# Minibinder variants against a nitroreductase domain-containing protein

The starting design was a helical minibinder of 89 residues, modelled against a nitroreductase domain-containing protein from Pseudomonadota.

Starting design: SEEEDALLDALVEAGMSPEEVVDAIFAFHGIDDPELREFMLEFFKNLMAEGGGYDNEALVKFAENYEGSIDDATAIINSLFKFFNLARR

Target: MPRKWGAPHIDFTDSYVLPRTIRMPECSFLETLNARRTAVGGPLDLDDLSSLLWHSMLLRERKYDGRFGIPWESRSAPSGGGLHPIEVLCLSLGERERDGLYRGKDHALLKMHGGQRARALNTASVAELTGATAGTTLQFVADWSKLTACYENAESLLWRDSGALTACICLVAASLKLTAAPLGRIGTDILRAAGIREPFVGAGAVHVGKLNACIGSSC

Backbone model:
């Protein structure tokens, strides 16, 4: 019998509920698949961030009697064993007051103690990796203890879950006429700057921006 | 902003020194913070240097220890990378 898992604590200073006027995709599924491109864009407003998170990260269902007695979740992206160990820390480039760790059960952002420091590091990292100086980064925050409580090969499952979530975010972004660029980083240093400690680790990131008609295929 | 973009284009075209670029960016933002300037100049020199590069470890350590305005630091970082992107193209 695995050892009983308890959800690790994350400290936060404030929370705020995102807008619930959710924008619906106007594209067909095949149009979305064909339109999806790795790209950067302009500043992402709060309504677009909210819609992106709603469609890609909202908690749809949680059952407390999941496999091996550990809670199972349903969200848009698939996850091994229904664990969903990855949450996202939203970090804007430039000035923005509404950064934070997304909480899918109430569609809210949790303001981190070190959020400003994480944003400074992320601003440099994203610019170095992609050239982007605008938009919002979704930094993946993985609960390593949740994976190791259930599975011997936790690292393989982490990266499979990260890939599935990355693809889901990129397709949702395309469907909403937003840009998305997966980042070539793990990002644990950004978590630590935000005040997010062990057992949480970085698990990748996606940088999202506003699609501009001139930025898409031609300008 | 358009004003910032115009400044950065002019600095690239003029071939300004790292010191001149950093001073212009600080002046543009209205930031007078010697500790921040000292760090950002050294970071920027390394970023622009042939054979140098992005010193993430230095940036992490600075972010952990810097007690001034982190929002000012973020604004300077953003402008420096806008300059860097223009200069390397």
């Amino acid at each position: 019998m695995p050892r009983k898992w308890g959800a690790p604590h994350i400290d936060f200073t404030d929370s705020y509920v995102l807008p619930r006027t959710i924008r619906m995709p106007e594209c067909s599924f095949l149009e979305t698949l064909n339109a999806r491109r790795t790209a950067v864009g302009g500043p992402l407003d709060l309504d677009d961030l909210s819609s992106l998170l709603w469609h890609s990260m909202l908690l749809r269902e949680r059952k407390y009697d999941g496999r091996f007695g550990i809670p199972w979740e349903s969200r848009s992206a698939p996850s091994g064993g229904g664990l969903h160990p990855i949450e996202v820390l939203c970090l804007s480039l430039g000035e923005r007051e509404r950064d934070g760790l997304y909480r899918g059960k109430d569609h809210a952002l949790l303001k981190m103690h070190g959020g400003q420091r994480a944003r400074a590091l992320n601003t440099a990292s994203v610019a170095e990796l992609t050239g982007a100086t605008a938009g919002t980064t979704l930094q993946f925050v993985a609960d390593w203890s949740k994976l190791t409580a259930c599975y011997e090969n936790a690292e393989s499952l982490l990266w499979r879950d990260s890939g599935a979530l990355t693809a889901c975010i990129c397709l949702v972004a395309a469907s909403l006429k937003l840009t998305a660029a997966p980042l070539g980083r793990i990002g644990t240093d950004i978590l630590r700057a935000a005040g997010i400690r062990e057992p949480f680790v970085g698990a990748g990131a996606v940088h999202v921006g506003k699609l501009n008609a001139c930025i898409g295929s031609s300008c | 902003s358009e004003e910032e973009d115009a400044l950065l284009d002019a600095l690239v075209e003029a071939g300004m020194s790292p010191e001149e670029v950093v001073d212009a960016i600080f002046a543009f933002h209205g930031i007078d913070d010697p500790e921040l300037r000292e760090f950002m100049l050294e970071f920027f020199k390394n970023l622009m240097a042939e054979g140098g590069g992005y010193d993430n470890e230095a940036l992490v350590k600075f972010a952990e220890n810097y007690e001034g305005s982190i929002d000012d630091a973020t604004a300077i970082i953003n402008s420096l990378f806008k300059f860097f992107n223009l200069a390397r193209r």

Binder helices 4 and 5 lay along the target helix spanning Gln116 to Glu128. From helix 4, Leu59, Val60 and Ala63 gathered around target Leu121. Helix 5 ran from Ile70 and Asp71, beside target Gln116, to Lys82 and Asn85, at the target loop holding Gly131 and Thr133.

All structures and effects here were predicted, and none rests on a binding measurement. Each design was made from the best one so far, the incumbent, and compared with it.

## Ile77→Phe

In summary, Ile77→Phe was a large predicted setback. Ile77 had rested against target Ala120, Thr123 and Ala124, and the mutant could not be placed reliably. A phenyl ring was probably too bulky for such closely packed helices.

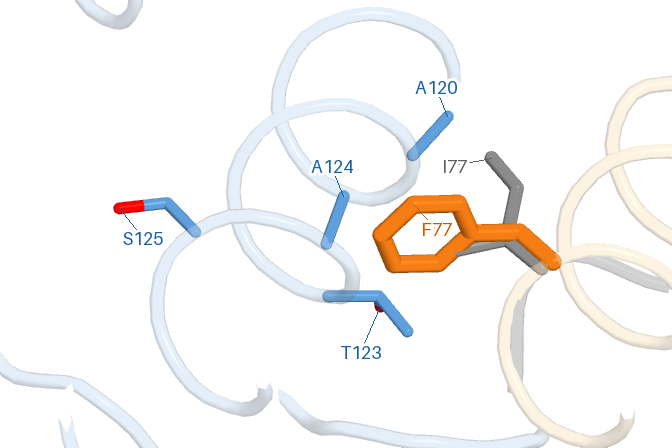
Ile77→Phe overlaid on the earlier pose near target Ala120, Thr123 and Ala124, with the old side chain gray, the new one orange and target residues blue. Only one of the repeated predictions is pictured each time, with dashes for its possible hydrogen bonds; the description keeps to bonds found in a majority of the models.

## Val60→Leu + Tyr66→Gly

The binder bearing Val60→Leu + Tyr66→Gly was predicted to stick far worse than the incumbent. Val60 had touched target Leu121, and the Tyr66 backbone had hydrogen-bonded to target Arg117. No dependable complex emerged, perhaps because leucine crowded the contact or glycine loosened the loop.

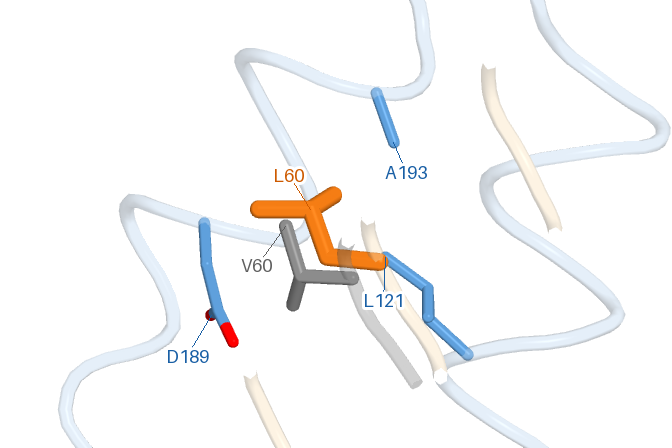
Val60→Leu with target Leu121, Asp189 and Ala193.

## Ala63→Ser + Phe81→Ser

Against this target, Ala63→Ser + Phe81→Ser was computed to be strongly unfavorable. Ala63 had met target Leu121, while Phe81 had covered target Ala124, Ala127 and Glu128. The binder's position became uncertain, plausibly because small polar serines replaced nonpolar packing, though neither mutation was tested alone.

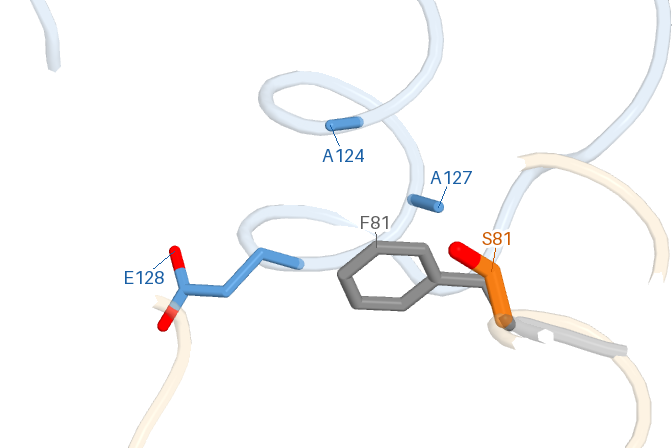
Phe81→Ser overlaid on the earlier pose, with target Ala124, Ala127 and Glu128.

## Phe81→Tyr + Lys82→Ile

The Phe81→Tyr + Lys82→Ile variant was predicted to bind much worse. It added a hydroxyl to the ring lying on target Ala127 and put a branched, uncharged residue where lysine had met target Thr133. Without a trustworthy arrangement, the cause stayed open.

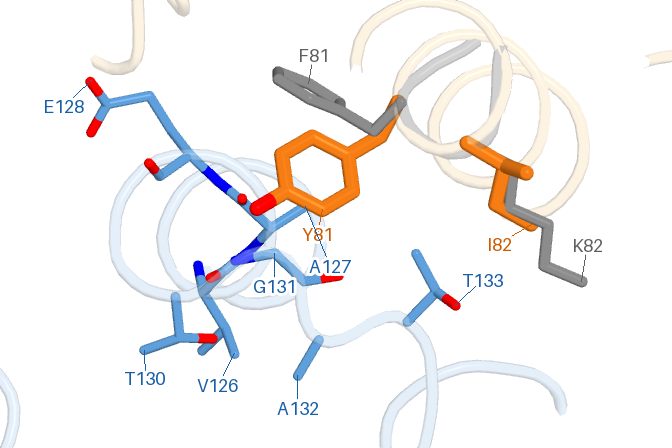
Phe81→Tyr + Lys82→Ile overlaid on the earlier pose, with target Ala127, Glu128, Gly131 and Thr133.

## Lys82→Arg

In mutant Lys82→Arg, predicted binding was sharply diminished. Lysine had leaned on target Thr133, whereas the arginine design found no convincing placement. Positive charge alone was apparently insufficient here.

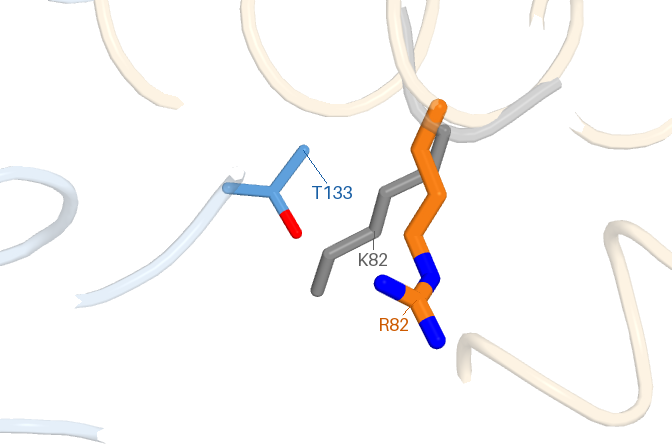
Lys82→Arg overlaid on the earlier pose, with target Thr133.

## Lys82→Tyr

Lys82→Tyr, within the binding region, strongly disfavored modelled binding. The docking was again unresolved. Like arginine, tyrosine ends in a broad, flat group, which may suit the space beside target Thr133 less well than lysine's slender chain.

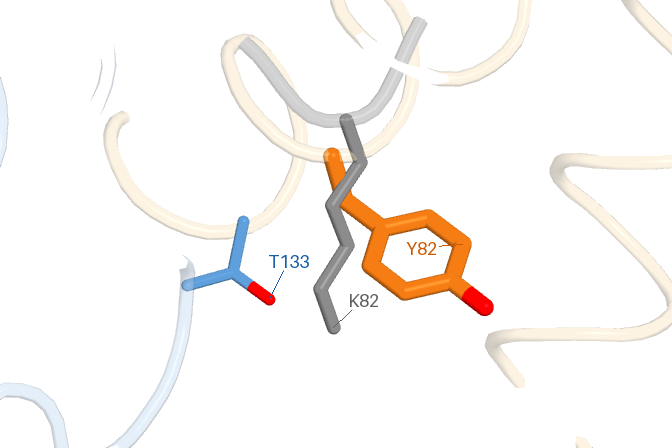
Lys82→Tyr with target Thr133.

## Ser69→Asp

The prediction for Ser69→Asp amounted to a major setback. Ser69, in the binder loop before helix 5, had no lasting target contact, yet the mutant lacked a well-defined binding mode. The contacts did not explain this, and the starting design remained the incumbent.

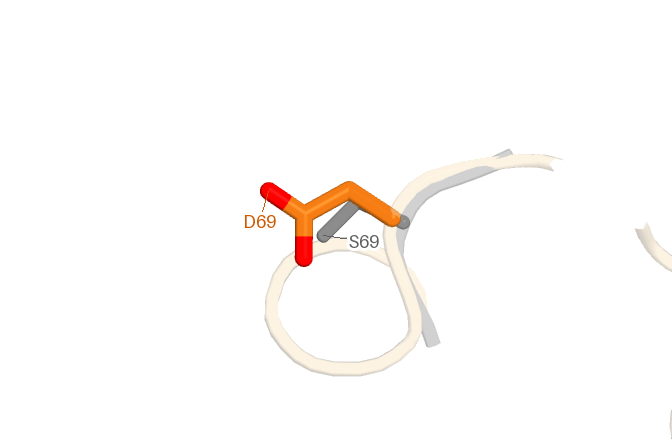
Ser69→Asp overlaid on the earlier pose, with no target residue close enough to draw.

## Ala63→Val

The binder bearing Ala63→Val was expected to stick far better than the incumbent, and replaced it. Valine kept the backbone hydrogen bond to target Arg117 and the contact with target Leu121, and also packed against that arginine. Its extra methyl groups probably filled spare room, outweighing the loss of binder Tyr54's hydrogen bond to the target Ser125 backbone.

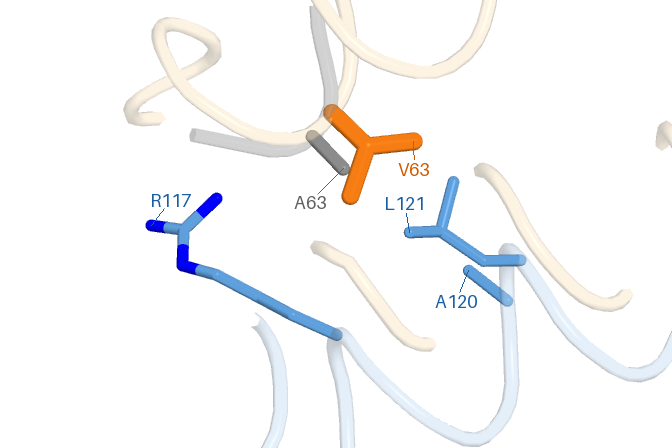
Ala63→Val with target Arg117, Ala120 and Leu121.

## Leu86→Ile

Against the target, Leu86→Ile had essentially no computed effect. Neither side chain made a persistent target contact, and the mutation was not kept.

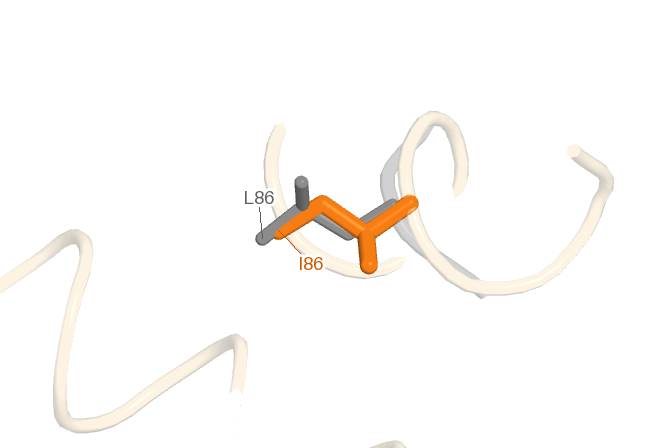
Leu86→Ile, with no target residue close enough to draw.

## Ile70→Ser + Lys82→Ser

The Ile70→Ser + Lys82→Ser variant bound far worse in the prediction. Ile70 had lain against target Gln116 and Arg117, and Lys82 against target Thr133. The mutant's orientation was unclear. Serine may be too short to supply either contact, but the two effects were not separated.

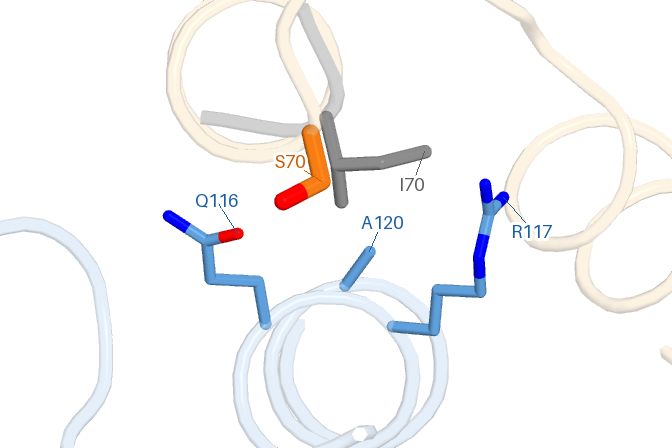
Ile70→Ser overlaid on the earlier pose, with target Gln116, Arg117 and Ala120.

## Leu59→Asn + Lys82→Ser

For mutant Leu59→Asn + Lys82→Ser, modelled binding was greatly diminished, and no credible complex formed. A polar amide would be a poor substitute for leucine against target Leu121. However, every earlier design lacking Lys82 had also fared badly, so that loss alone might have sufficed.

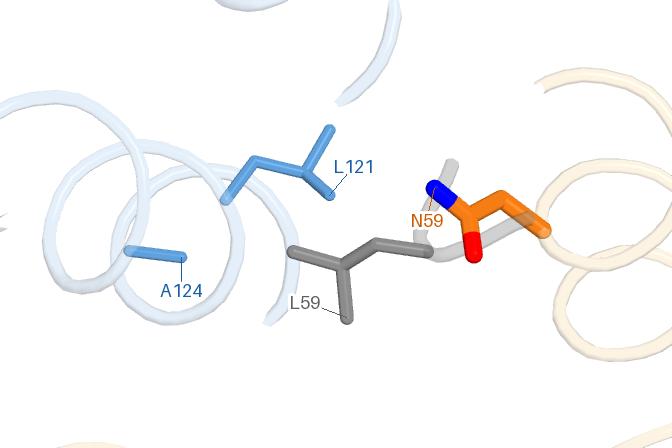
Leu59→Asn overlaid on the earlier pose, with target Leu121 and Ala124.

## Asn78→Leu + Phe84→Arg

Asn78→Leu + Phe84→Arg, in binder helix 5, favored predicted binding. Asn78 had touched target Gly94 and hydrogen-bonded to the target Thr133 backbone; leucine instead packed against target Thr123 and Thr133, whose methyl groups offer nonpolar surface. Phe84 had no regular target partner, whereas arginine formed a salt bridge with target Glu128.

Elsewhere, binder Tyr54 regained its bond to target Ser125, binder Tyr66 lost its bond to target Arg117, and binder Ile77 lost contact with target Thr123. Either mutation could have supplied the gain, and both joined Val63 in the new incumbent.

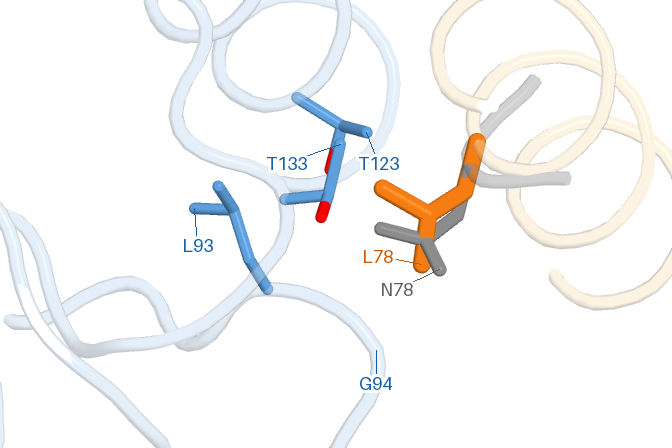
Asn78→Leu with target Gly94, Thr123 and Thr133.

## Leu78→Phe

Overall, Leu78→Phe was a predicted setback. The ring reached the same target residues, Thr123 and Thr133, but other contacts shifted. Binder Val63 and Ile77 picked up target Ala120, and binder Tyr66 recovered its hydrogen bond. Meanwhile, binder Tyr54 lost its bond, and binder Asp71 and Thr74 stopped packing against target Gln116 and Arg119, respectively. The larger side chain may have nudged helix 5 out of position.

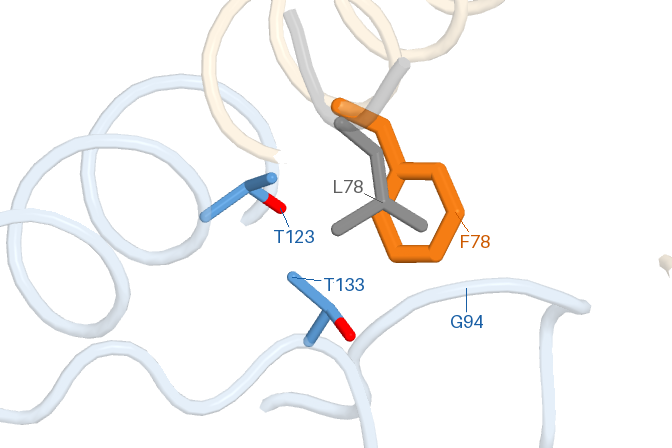
Leu78→Phe with target Gly94, Thr123 and Thr133.

## Val21→Ile + Glu57→Asp

The binder bearing Val21→Ile + Glu57→Asp was predicted to stick about as well as the incumbent. Both mutations were conservative, and neither position engaged the target steadily before or after. They were not carried forward.

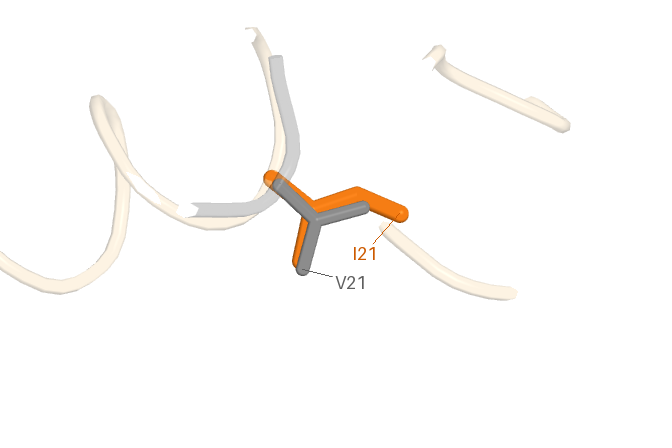
Val21→Ile, with no target residue close enough to draw.

## Pro18→Tyr

Toward the target, Pro18→Tyr was computed to be roughly neutral. This position in binder helix 2 stayed off the interface with either residue, and the incumbent stood.

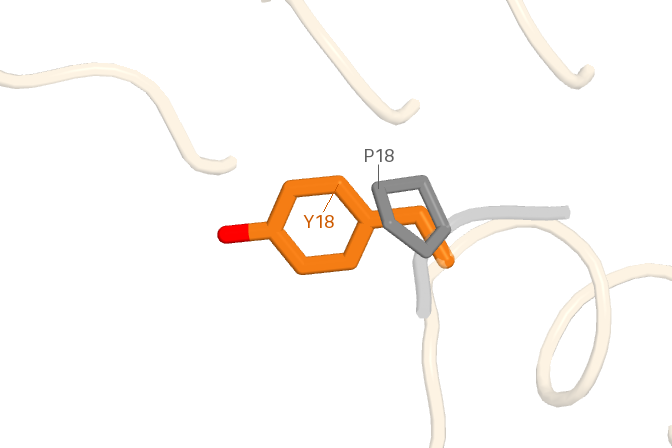
Pro18→Tyr, with no target residue close enough to draw.

## Val63→Met + Asp71→Asn

The Val63→Met + Asp71→Asn variant was expected to bind about equally well, and was not adopted. Methionine kept the backbone bond to target Arg117 and the contact with target Leu121, but packed against target Ala120 instead of the arginine. Asp71 had formed salt bridges with target Arg96 and Arg119 and a hydrogen bond with target Gln116; neutral asparagine only hydrogen-bonded to Arg119. Binder Tyr66 regained its backbone bond, so gains and losses may have cancelled.

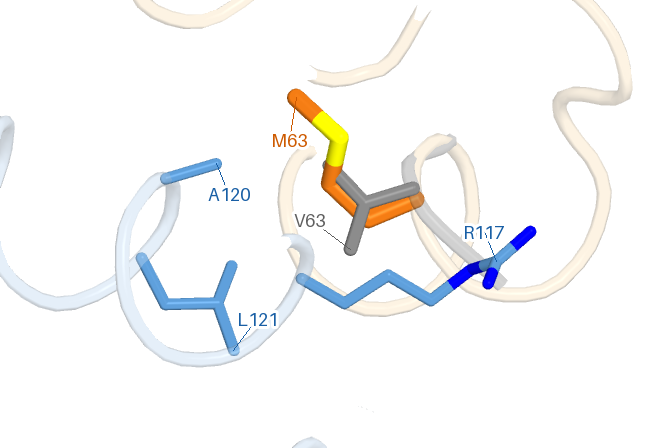
Val63→Met with target Arg117, Ala120 and Leu121.

## Val63→Trp + Asp71→Ser

Mutant Val63→Trp + Asp71→Ser showed severely diminished predicted binding. Tryptophan made the same contacts as methionine, and binder Tyr66 again recovered its bond, but binder Leu59 came away from target Leu121. Serine gave up the salt bridges and only grazed target Gln116. Crowding by the indole, lost polar contacts or both could have been responsible.

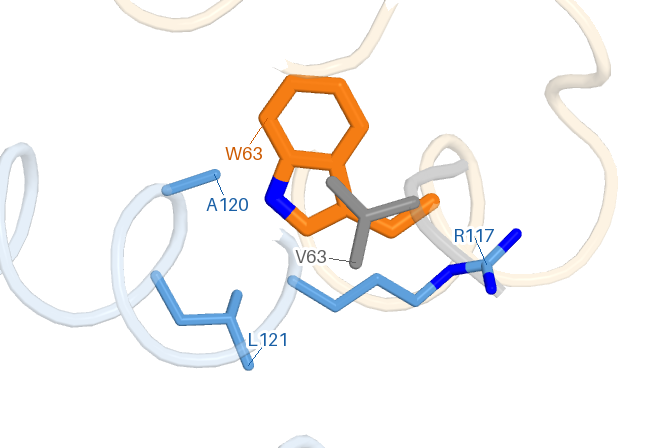
Val63→Trp with target Arg117, Ala120 and Leu121.

## Leu59→Ile + Glu64→Gln

Within the binding region, Leu59→Ile + Glu64→Gln had a broadly neutral influence on modelled binding, and was not kept. Isoleucine preserved the nonpolar contact with target Leu121, while glutamine, like glutamate, merely brushed target Arg117. Changes elsewhere seemed to balance, including new packing on target Ala120 and the loss of binder Tyr54's hydrogen bond.

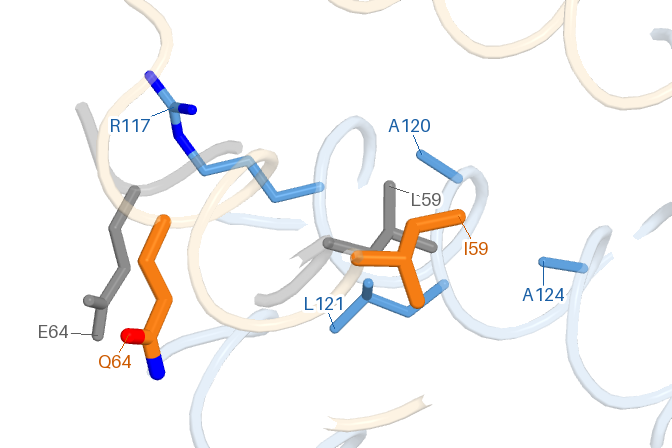
Leu59→Ile + Glu64→Gln with target Arg117, Ala120, Leu121 and Ala124.

## Ala63→Val + Asn78→Leu + Phe84→Arg

The best design carried these three mutations. It was predicted to bind far better than the start, with a confidently modelled interface.

Final design: SEEEDALLDALVEAGMSPEEVVDAIFAFHGIDDPELREFMLEFFKNLMAEGGGYDNEALVKFVENYEGSIDDATAIILSLFKFRNLARR

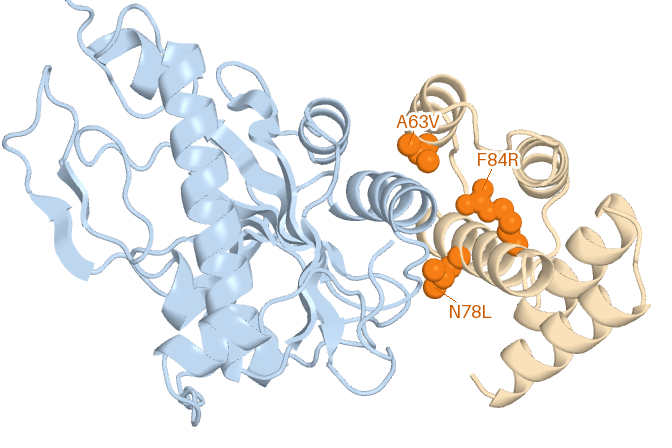
The whole final complex, with the target pale blue, the binder pale orange and side chains that differ from the start as orange spheres.

The predictions favored nonpolar binder residues at 59, 60 and 63 around target Leu121, with valine at 63 the clearest single gain. Along helix 5, the preferred design packed Ile70, Thr74, Ile77, Leu78 and Phe81 against the target helix and kept Lys82 beside target Thr133. Complementary charges flanked this strip, with binder Asp71 facing target Arg96 and Arg119 and binder Arg84 facing target Glu128. Binder Tyr54, Asn56 and Asn85 added hydrogen bonds.

The predictions argued against phenylalanine at binder positions 77 or 78, aspartate at 69 and replacing Lys82. On the weaker evidence of paired mutations, they also disfavored tryptophan at 63 and small polar residues at 59, 70 or 81.